Fitting an antibody to a helical site on a Bacillaceae N-acetyltransferase family protein

This site mixes small hydroxyl groups, charges of both signs and greasy side chains on a mostly helical surface. A binder has to cover the greasy parts while finding partners for the polar groups it buries. Ours is an antibody Fv, numbered sequentially along each chain. Nothing here was measured: every structure and outcome comes from computer prediction.

The target: MSVYVSQKSNGKGIGSTLLQHLIEVSEKNGYWMLQGGIFPENTRSLLLHKKCGFREVGRRERIGKMDGVWRDTILVERRSSKVGIT

The starting design: VH: QVQLKESGPGLVAPSQSLSITCTVSGFLLTRAIVNWIRQPPGKGLEWLGMIFRLGTTLYNSALKSRLSITKDNSKSQVFLKMNSLQTDDTARYYCARIDGKTPSGDAIEYWGQGTLVTVSA VL: DIQMTQTTSSLSASLGDRVTISCRASHDVYDDFNWYQQKPDGTLKLLIYYADNLHSGVPSRFSGSGSGTDYSLTISNLEQEDVATYFCQQHLDVTLTFGGGTKLEIK

Modelled complex:
């Protein structure tokens, strides 16, 4: 059971506490996997997710077109150590 | 009005356990993140850990093996337990709230007054 | 862990002065950075959040600035009630860390 969450590439988006709260909610609801797409230039969000236990899975090249520009995303994911063990 | 108040033992002998209760009012613990922070006399602030809205805890890794944070939402109380006390655990202990909402996001908006705990033989 | 350094541990100034307190983070904290005031009686309150946003009820003579690893708290027109110790704090990492504090005194 997994949930995909999209992150903004600019501005002050999600903070570390809110991301940890999302992790808490996902585990309490029985989800063992969180996934997200982060624009490569959003270095703050990439670092913040890494510090919250996400790993970079890969770069998805030109996966969507936005405002006339094809955009890459970095796929990140977190496998719960508490849910889906057995 | 938001308030947090710590209640602790005052004096504790070495090797024993510390239990401090944080009693809150003006908000629901189901909607807040509560931190524990301590300050040894004449020194700076040290974060101990936090308890999230649904009860998940995070701890300072240096102290993790000795700490337990729990809460009772219906009593509006958060509890800190610390085992195996030593004299360098003497400090003023604070509970403090993060509500997690923007624009104040991850900032600690409200602090208790703190309670002094002295670890002495 | 992200280390927060306040190299000035104490500072003396006169009433009405403009005072600047500095803090350096060991890593870029992307403005996830707060300032707190601790009065002599030990009470703490939030002053500045997200590097430069004034918390509700804080006098406008307080302001924050900086980015990356270097941040500052400025107090213009210093008043007696500003006698306190000031702590910086990062919140990029959920493992919260504070600077060592800067004690401000009036000459």
């Amino acid at each position: 059971m997994s949930v995909y969450v999209s992150q903004k590439s600019n501005g002050k988006g999600i903070g570390s506490t809110l991301l940890q709260h999302l992790i808490e909610v996902s585990e309490k609801n029985g989800y063992w996997m969180l996934q997200g797409g982060i624009f490569p230039e959003n270095t703050r969000s990439l670092l913040l997710h890494k510090k919250c236990g996400f790993r970079e899975v890969g770069r998805r090249e030109r996966i969507g077109k936005m405002d006339g520009v094809w955009r890459d995303t970095i796929l990140v994911e977190r496998r719960s150590s508490k849910v889906g063990i057995t | 009005q938001v308030q947090l108040k710590e209640s602790g033992p005052g004096l504790v002998a070495p090797s024993q356990s510390l239990s401090i209760t944080c009693t809150v009012s003006g908000f629901l613990l189901t909607r807040a993140i509560v931190n524990w922070i301590r300050q040894p006399p004449g020194k700076g602030l040290e974060w101990l850990g936090m308890i999230f809205r649904l009860g998940t805890t995070l701890y300072n890794s240096a102290l993790k093996s000795r700490l337990s944070i729990t809460k009772d939402n219906s009593k509006s109380q958060v509890f800190l337990k610390m085992n195996s006390l030593q004299t360098d655990d003497t400090a003023r202990y604070y509970c403090a709230r993060i509500d997690g909402k923007t624009p104040s996001g991850d900032a600690i908006e409200y602090w208790g007054q703190g309670t002094l705990v002295t670890v002495s033989a | 862990d992200i280390q927060m350094t306040q190299t000035t541990s104490s500072l003396s100034a006169s009433l009405g002065d403009r005072v600047t307190i500095s803090c350096r983070a060991s890593h870029d904290v992307y403005d996830d950075f707060n300032w707190y005031q601790q009065k002599p009686d030990g009470t703490l309150k939030l002053l500045i959040y997200y590097a430069d946003n004034l918390h509700s009820g804080v006098p406008s003579r307080f302001s924050g600035s900086g980015s990356g690893t270097d941040y500052s708290l400025t107090i213009s027109n210093l008043e007696q009630e500003d006698v306190a110790t000031y702590f910086c704090q990062q919140h990029l990492d959920v493992t919260l860390t504070f600077g060592g504090g800067t004690k401000l005194e009036i000459k």

Each step is compared with the running best, initially this design.

Heavy-chain G55, in CDR-H2, hydrogen-bonds through its backbone to target E24. If the binder carried G55L, would its predicted binding get stronger?

Result: No, it is predicted to weaken, and the pose becomes uncertain. The loop may need glycine's compactness or flexibility beside target E24.

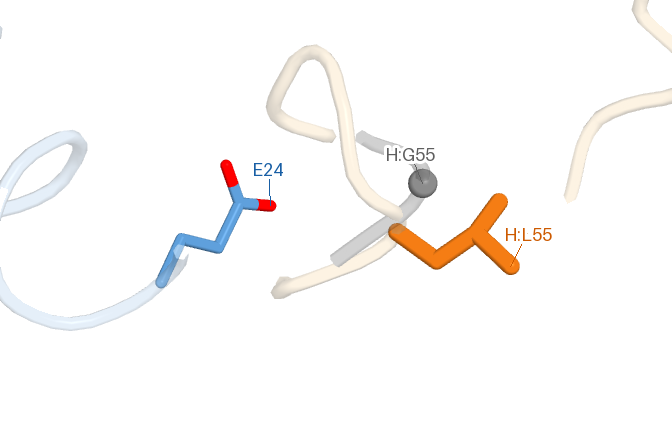
Heavy-chain G55L near target E24, with the old side chain gray, the new one orange and target residues blue. The close-ups each come from a single predicted structure, whose polar contacts are dashed; the text goes by what most predictions agree on, which may be fewer bonds.

Heavy-chain L54 packs against target E24, V25 and K28, and its backbone bonds to E24. Light-chain L92, in CDR-L3, makes a backbone hydrogen bond to target S16. True or false: heavy-chain L54I + light-chain L92G would boost predicted affinity.

Result: False; predicted affinity falls sharply, with no reliable pose. Either the shifted branch of isoleucine or the loss of a side chain to glycine could be responsible.

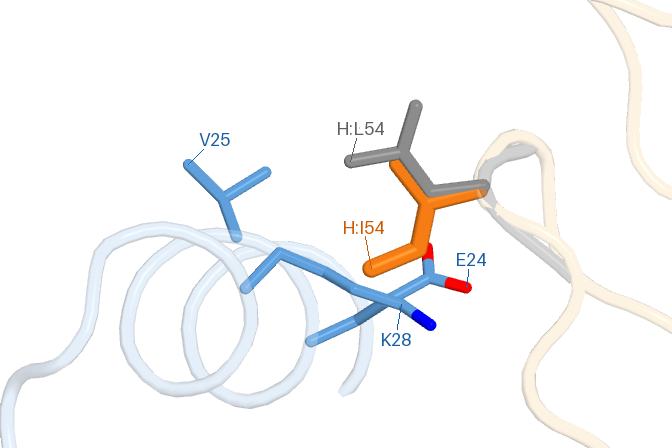
Heavy-chain L54I, overlaid on the earlier pose, with target E24, V25 and K28.

Light-chain F33, in CDR-L1, has no steady target contact. Does F33L strengthen or weaken the modelled complex?

Result: It does neither. Leucine also stays clear of the target, so the substitution is left behind.

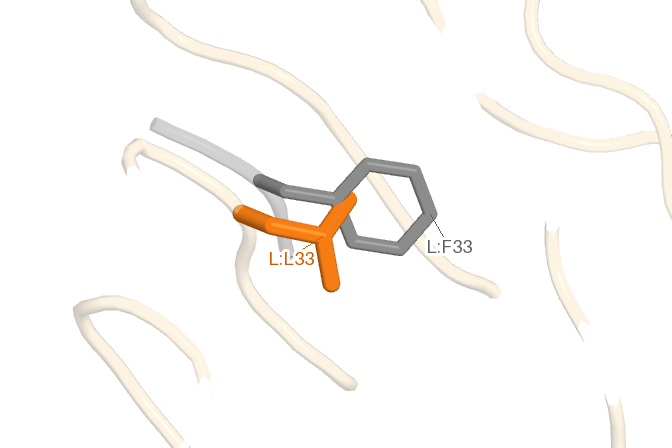
Light-chain F33L, with no target residue close enough to draw.

Return to the leucines at target E24 and S16. With heavy-chain L54K + light-chain L92Y, would predicted binding get stronger?

Result: No, it is predicted to weaken greatly, and the binder cannot be placed confidently. Lysine brings positive charge near target K28 and tyrosine adds bulk, but their effects cannot be separated.

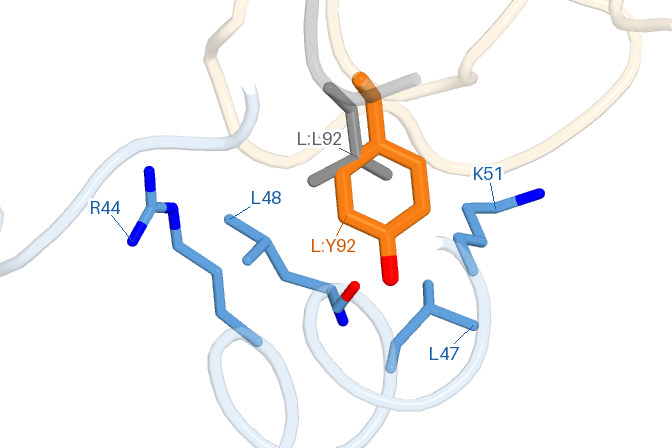
Light-chain L92Y, overlaid on the earlier pose, with target R44, L47, L48 and K51.

Heavy-chain F52 lies against target T17, Q20 and H21, while light-chain L92 bonds to target S16. True or false: heavy-chain F52N + light-chain L92D would raise predicted affinity.

Result: False; it drops steeply and the pose is unsettled. Both substitutions trade hydrophobic surface for small polar groups, a plausible cost at either position.

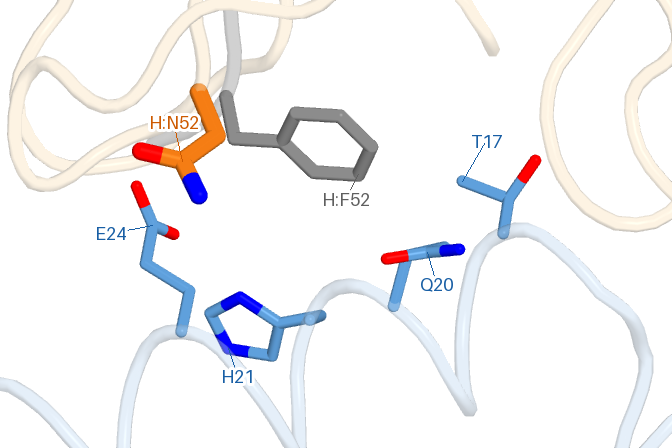
Heavy-chain F52N, overlaid on the earlier pose, with target T17, Q20, H21 and E24.

Heavy-chain T56 packs against target E24 and hydrogen-bonds to it through both backbone and side chain. Does T56I strengthen or weaken the modelled complex?

Result: It weakens it greatly, leaving no dependable pose. Isoleucine is branched like threonine but lacks the hydroxyl, which probably deprives the target carboxylate of a partner.

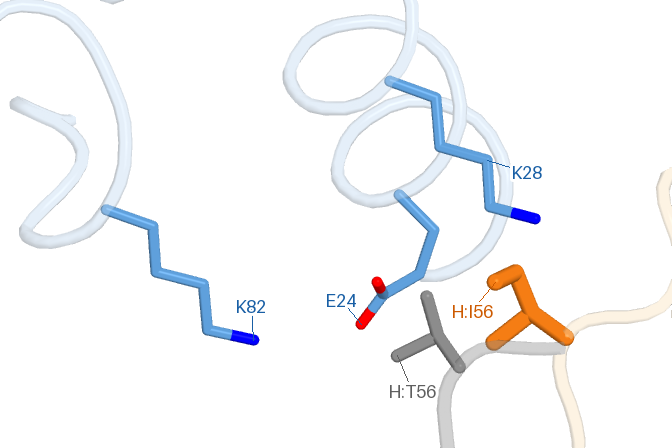
Heavy-chain T56I with target E24, K28 and K82.

Light-chain H91 makes a backbone hydrogen bond to target S16. If the binder carried H91R, would predicted binding get stronger?

Result: No, it stays about the same. Arginine bonds to target T17 instead, and light-chain V94 loses its packing on target S16. Gain and loss may cancel, and histidine stays.

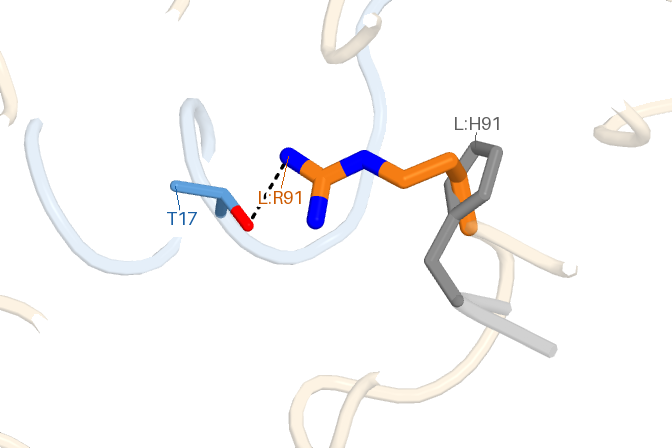
Light-chain H91R with target T17.

Consider heavy-chain L54 alone, resting on target E24, V25 and K28. True or false: L54W would boost predicted affinity.

Result: False; it stays level, so leucine remains. Tryptophan keeps the same contacts, suggesting room for a large ring. Shifts elsewhere, including a salt bridge gained at target K12 and a hydrogen bond lost at target T17, bring no net benefit.

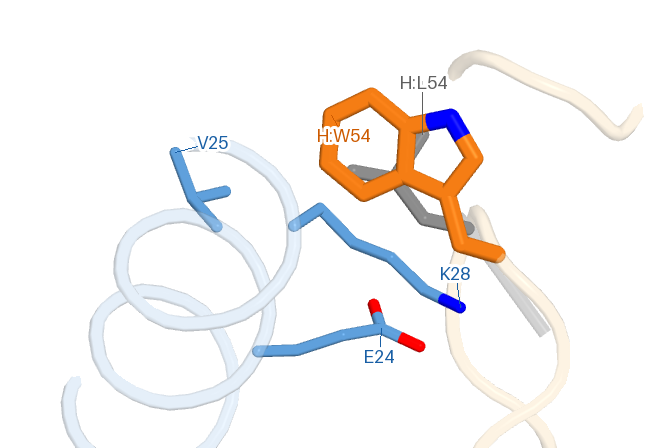
Heavy-chain L54W with target E24, V25 and K28.

Now take light-chain L92 alone, with its backbone bond to target S16. Does L92H strengthen or weaken the modelled complex?

Result: It weakens it severely, and the pose is in doubt. A backbone bond does not explain this side-chain preference. Leucine's shape and greasiness may suit nearby target L47 and L48, which could also account for the earlier paired losses.

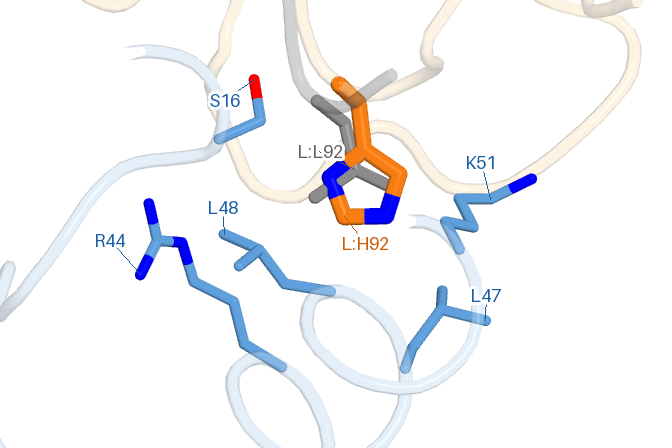
Light-chain L92H, overlaid on the earlier pose, with target S16, R44, L47, L48 and K51.

Light-chain Y30 packs against target R44. Would Y30F make predicted binding stronger?

Result: No, it is about unchanged, and tyrosine stays. Phenylalanine touches target T43 and R44, while light-chain L92 gains packing on target L47 and L48. The hydroxyl seems dispensable.

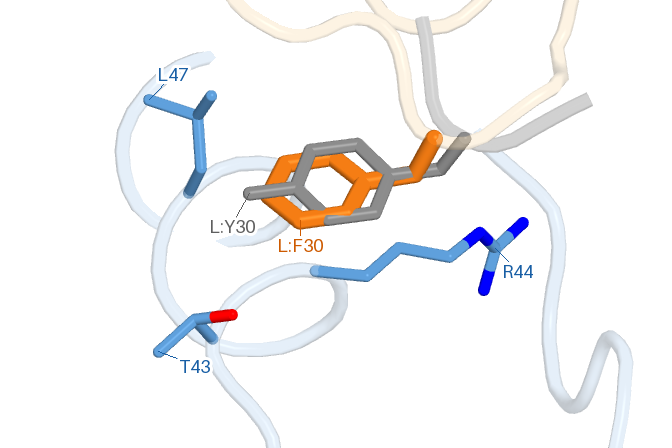
Light-chain Y30F with target T43, R44 and L47.

Heavy-chain L54 still covers target E24, V25 and K28, and light-chain L92 still bonds to target S16. True or false: heavy-chain L54F + light-chain L92A would lift predicted affinity.

Result: False; it falls a long way, without a trustworthy pose. Since heavy-chain 54 accepts tryptophan, suspicion rests on the alanine, though neither substitution is tested alone.

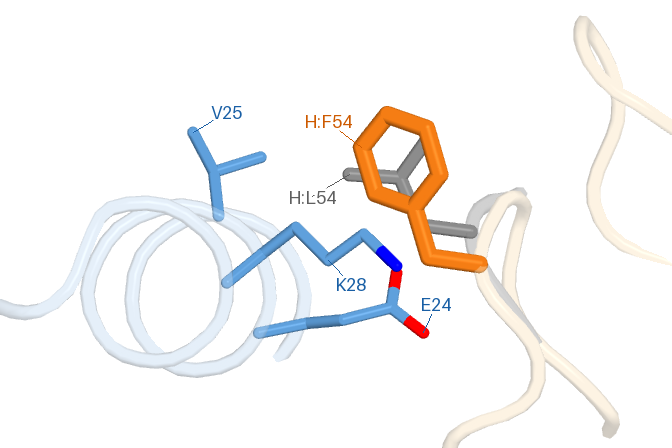
Heavy-chain L54F with target E24, V25 and K28.

Light-chain N53, in CDR-L2, only grazes target K12. Does N53E strengthen or weaken the modelled complex?

Result: It does neither and is not kept. Glutamate packs against target K12 and forms a salt bridge, but at the rim such a pair may barely repay the loss of surrounding water.

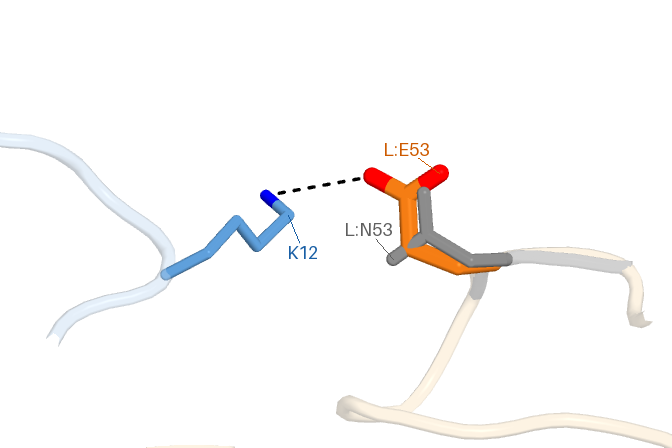
Light-chain N53E with target K12, the old binder overlaid on the new pose.

Light-chain L96, in CDR-L3, makes no lasting target contact. If the binder carried L96R, would predicted binding get stronger?

Result: Yes, and this becomes the running best. Arginine hydrogen-bonds to target S16 and T17, and light-chain L92 gains packing on target K51. Light-chain H91 and V94 lose their contacts with target S16, but a long donor reaching both polar residues apparently outweighs that.

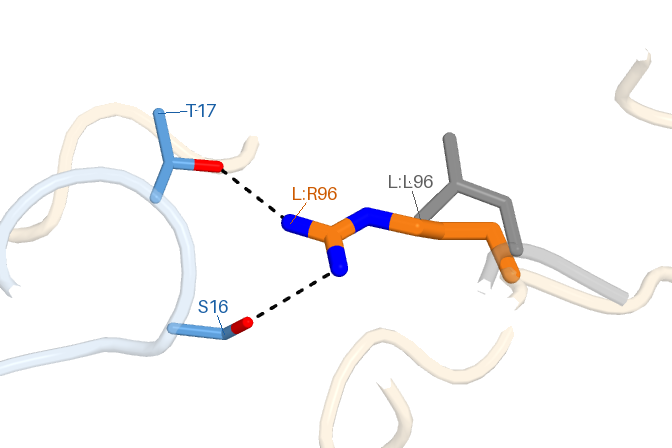
Light-chain L96R with target S16 and T17.

Heavy-chain R53 packs against target H21, and heavy-chain G105, in CDR-H3, brushes target T17. True or false: R53P + G105N would boost predicted affinity.

Result: True, it goes up, and both join the running best. Proline still packs on target H21 and asparagine only brushes T17, so contacts do not explain the gain. Either substitution might steady its loop.

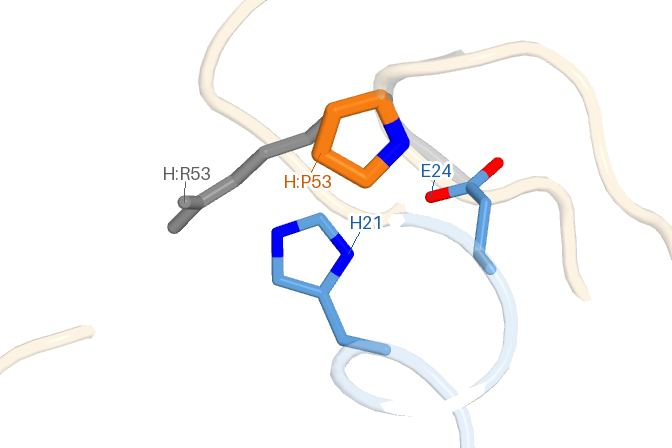
Heavy-chain R53P with target H21 and E24.

Heavy-chain G100 has no steady target contact, while light-chain D31 forms a salt bridge with target K12 in the running best. Does heavy-chain G100I + light-chain D31S strengthen or weaken the modelled complex?

Result: It strengthens it, and both carry forward. Isoleucine packs on target H21, heavy-chain D106 gains packing on target G15, and serine gives up the bridge. Added hydrophobic cover is a plausible reason, but the credit belongs to the pair.

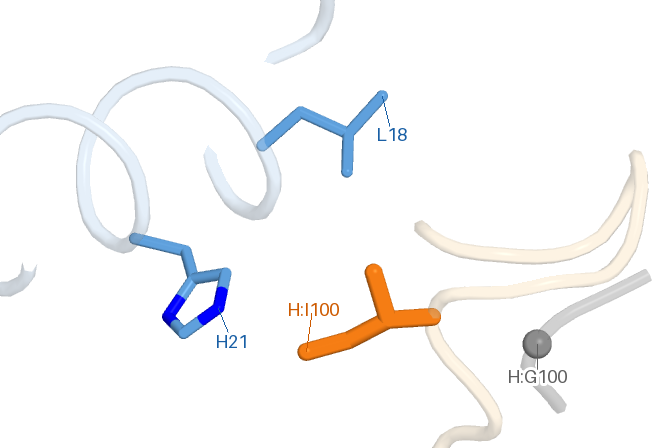
Heavy-chain G100I with target L18 and H21, the old binder overlaid on the new pose.

Light-chain V94 now lightly touches target Q20 and K51. Would V94L make predicted binding stronger?

Result: No, it holds about level, so valine stays. Leucine packs on target K51, while light-chain L92 trades target L48 for L47, suggesting that packing is mostly rearranged.

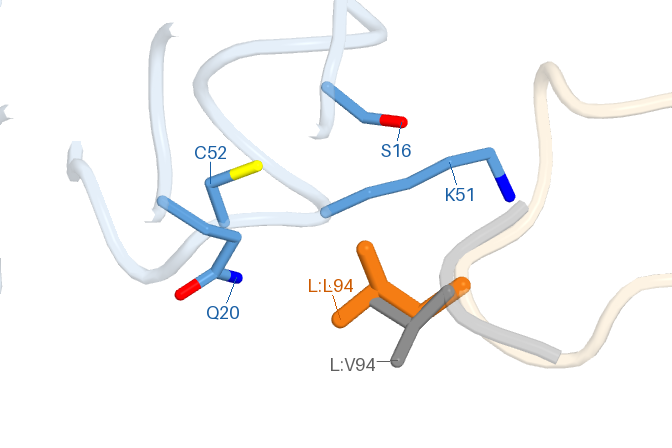
Light-chain V94L with target S16, Q20, K51 and C52.

Heavy-chain F52 covers target T17, Q20 and H21, and light-chain Y50 skims target G15 and R44. True or false: heavy-chain F52Y + light-chain Y50A would raise predicted affinity.

Result: False; it goes down, and the pair is dropped. Tyrosine keeps the packing and adds a hydrogen bond to the target T17 backbone, but alanine makes no steady contact and light-chain L92 leaves target L48. Either burying a hydroxyl or removing a ring could be the cost.

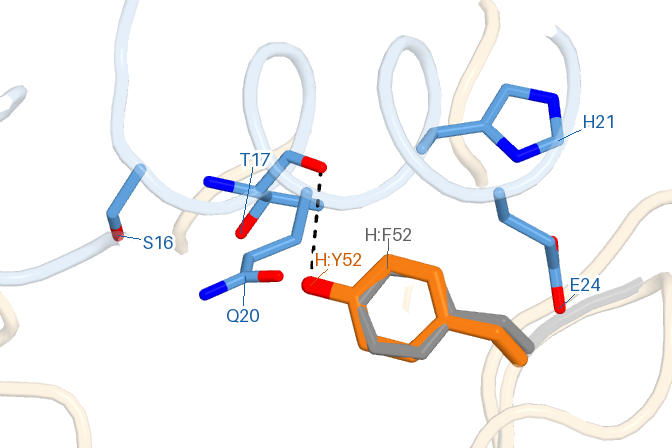
Heavy-chain F52Y with target S16, T17, Q20, H21 and E24.

The overall best carries heavy-chain R53P + G100I + G105N and light-chain D31S + L96R. It is predicted to bind far better than the start, with a confidently modelled interface.

The final design: VH: QVQLKESGPGLVAPSQSLSITCTVSGFLLTRAIVNWIRQPPGKGLEWLGMIFPLGTTLYNSALKSRLSITKDNSKSQVFLKMNSLQTDDTARYYCARIDIKTPSNDAIEYWGQGTLVTVSA VL: DIQMTQTTSSLSASLGDRVTISCRASHDVYSDFNWYQQKPDGTLKLLIYYADNLHSGVPSRFSGSGSGTDYSLTISNLEQEDVATYFCQQHLDVTRTFGGGTKLEIK

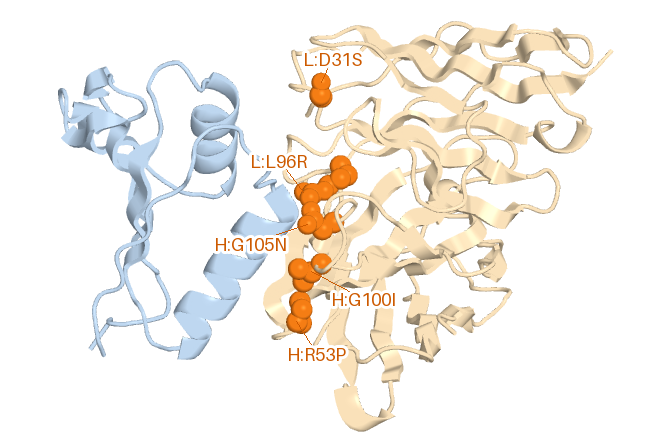
The final complex, with the target pale blue, the binder pale orange and the substituted side chains as orange spheres.

What does this target want? Around target E24, the predictions favor glycine at heavy-chain 55, threonine's hydroxyl at 56, and leucine or tryptophan at 54. At target S16 and T17 they favor hydrogen-bonding partners, supplied by light-chain R96 and heavy-chain D106, joined at T17 by the backbone of heavy-chain N105. Target H21 takes hydrophobic cover from heavy-chain F52, P53 and I100, although these positions are only tested in pairs.

On the other side, the predictions favor light-chain L92 against target L48 and K51, and an aromatic ring at light-chain 30 against target R44. Light-chain D32 and D93 pair with target R44 and K51, but are never varied. Avoid replacing light-chain L92 or putting greasy bulk at heavy-chain 55 or 56, and expect little from extra salt bridges to target K12.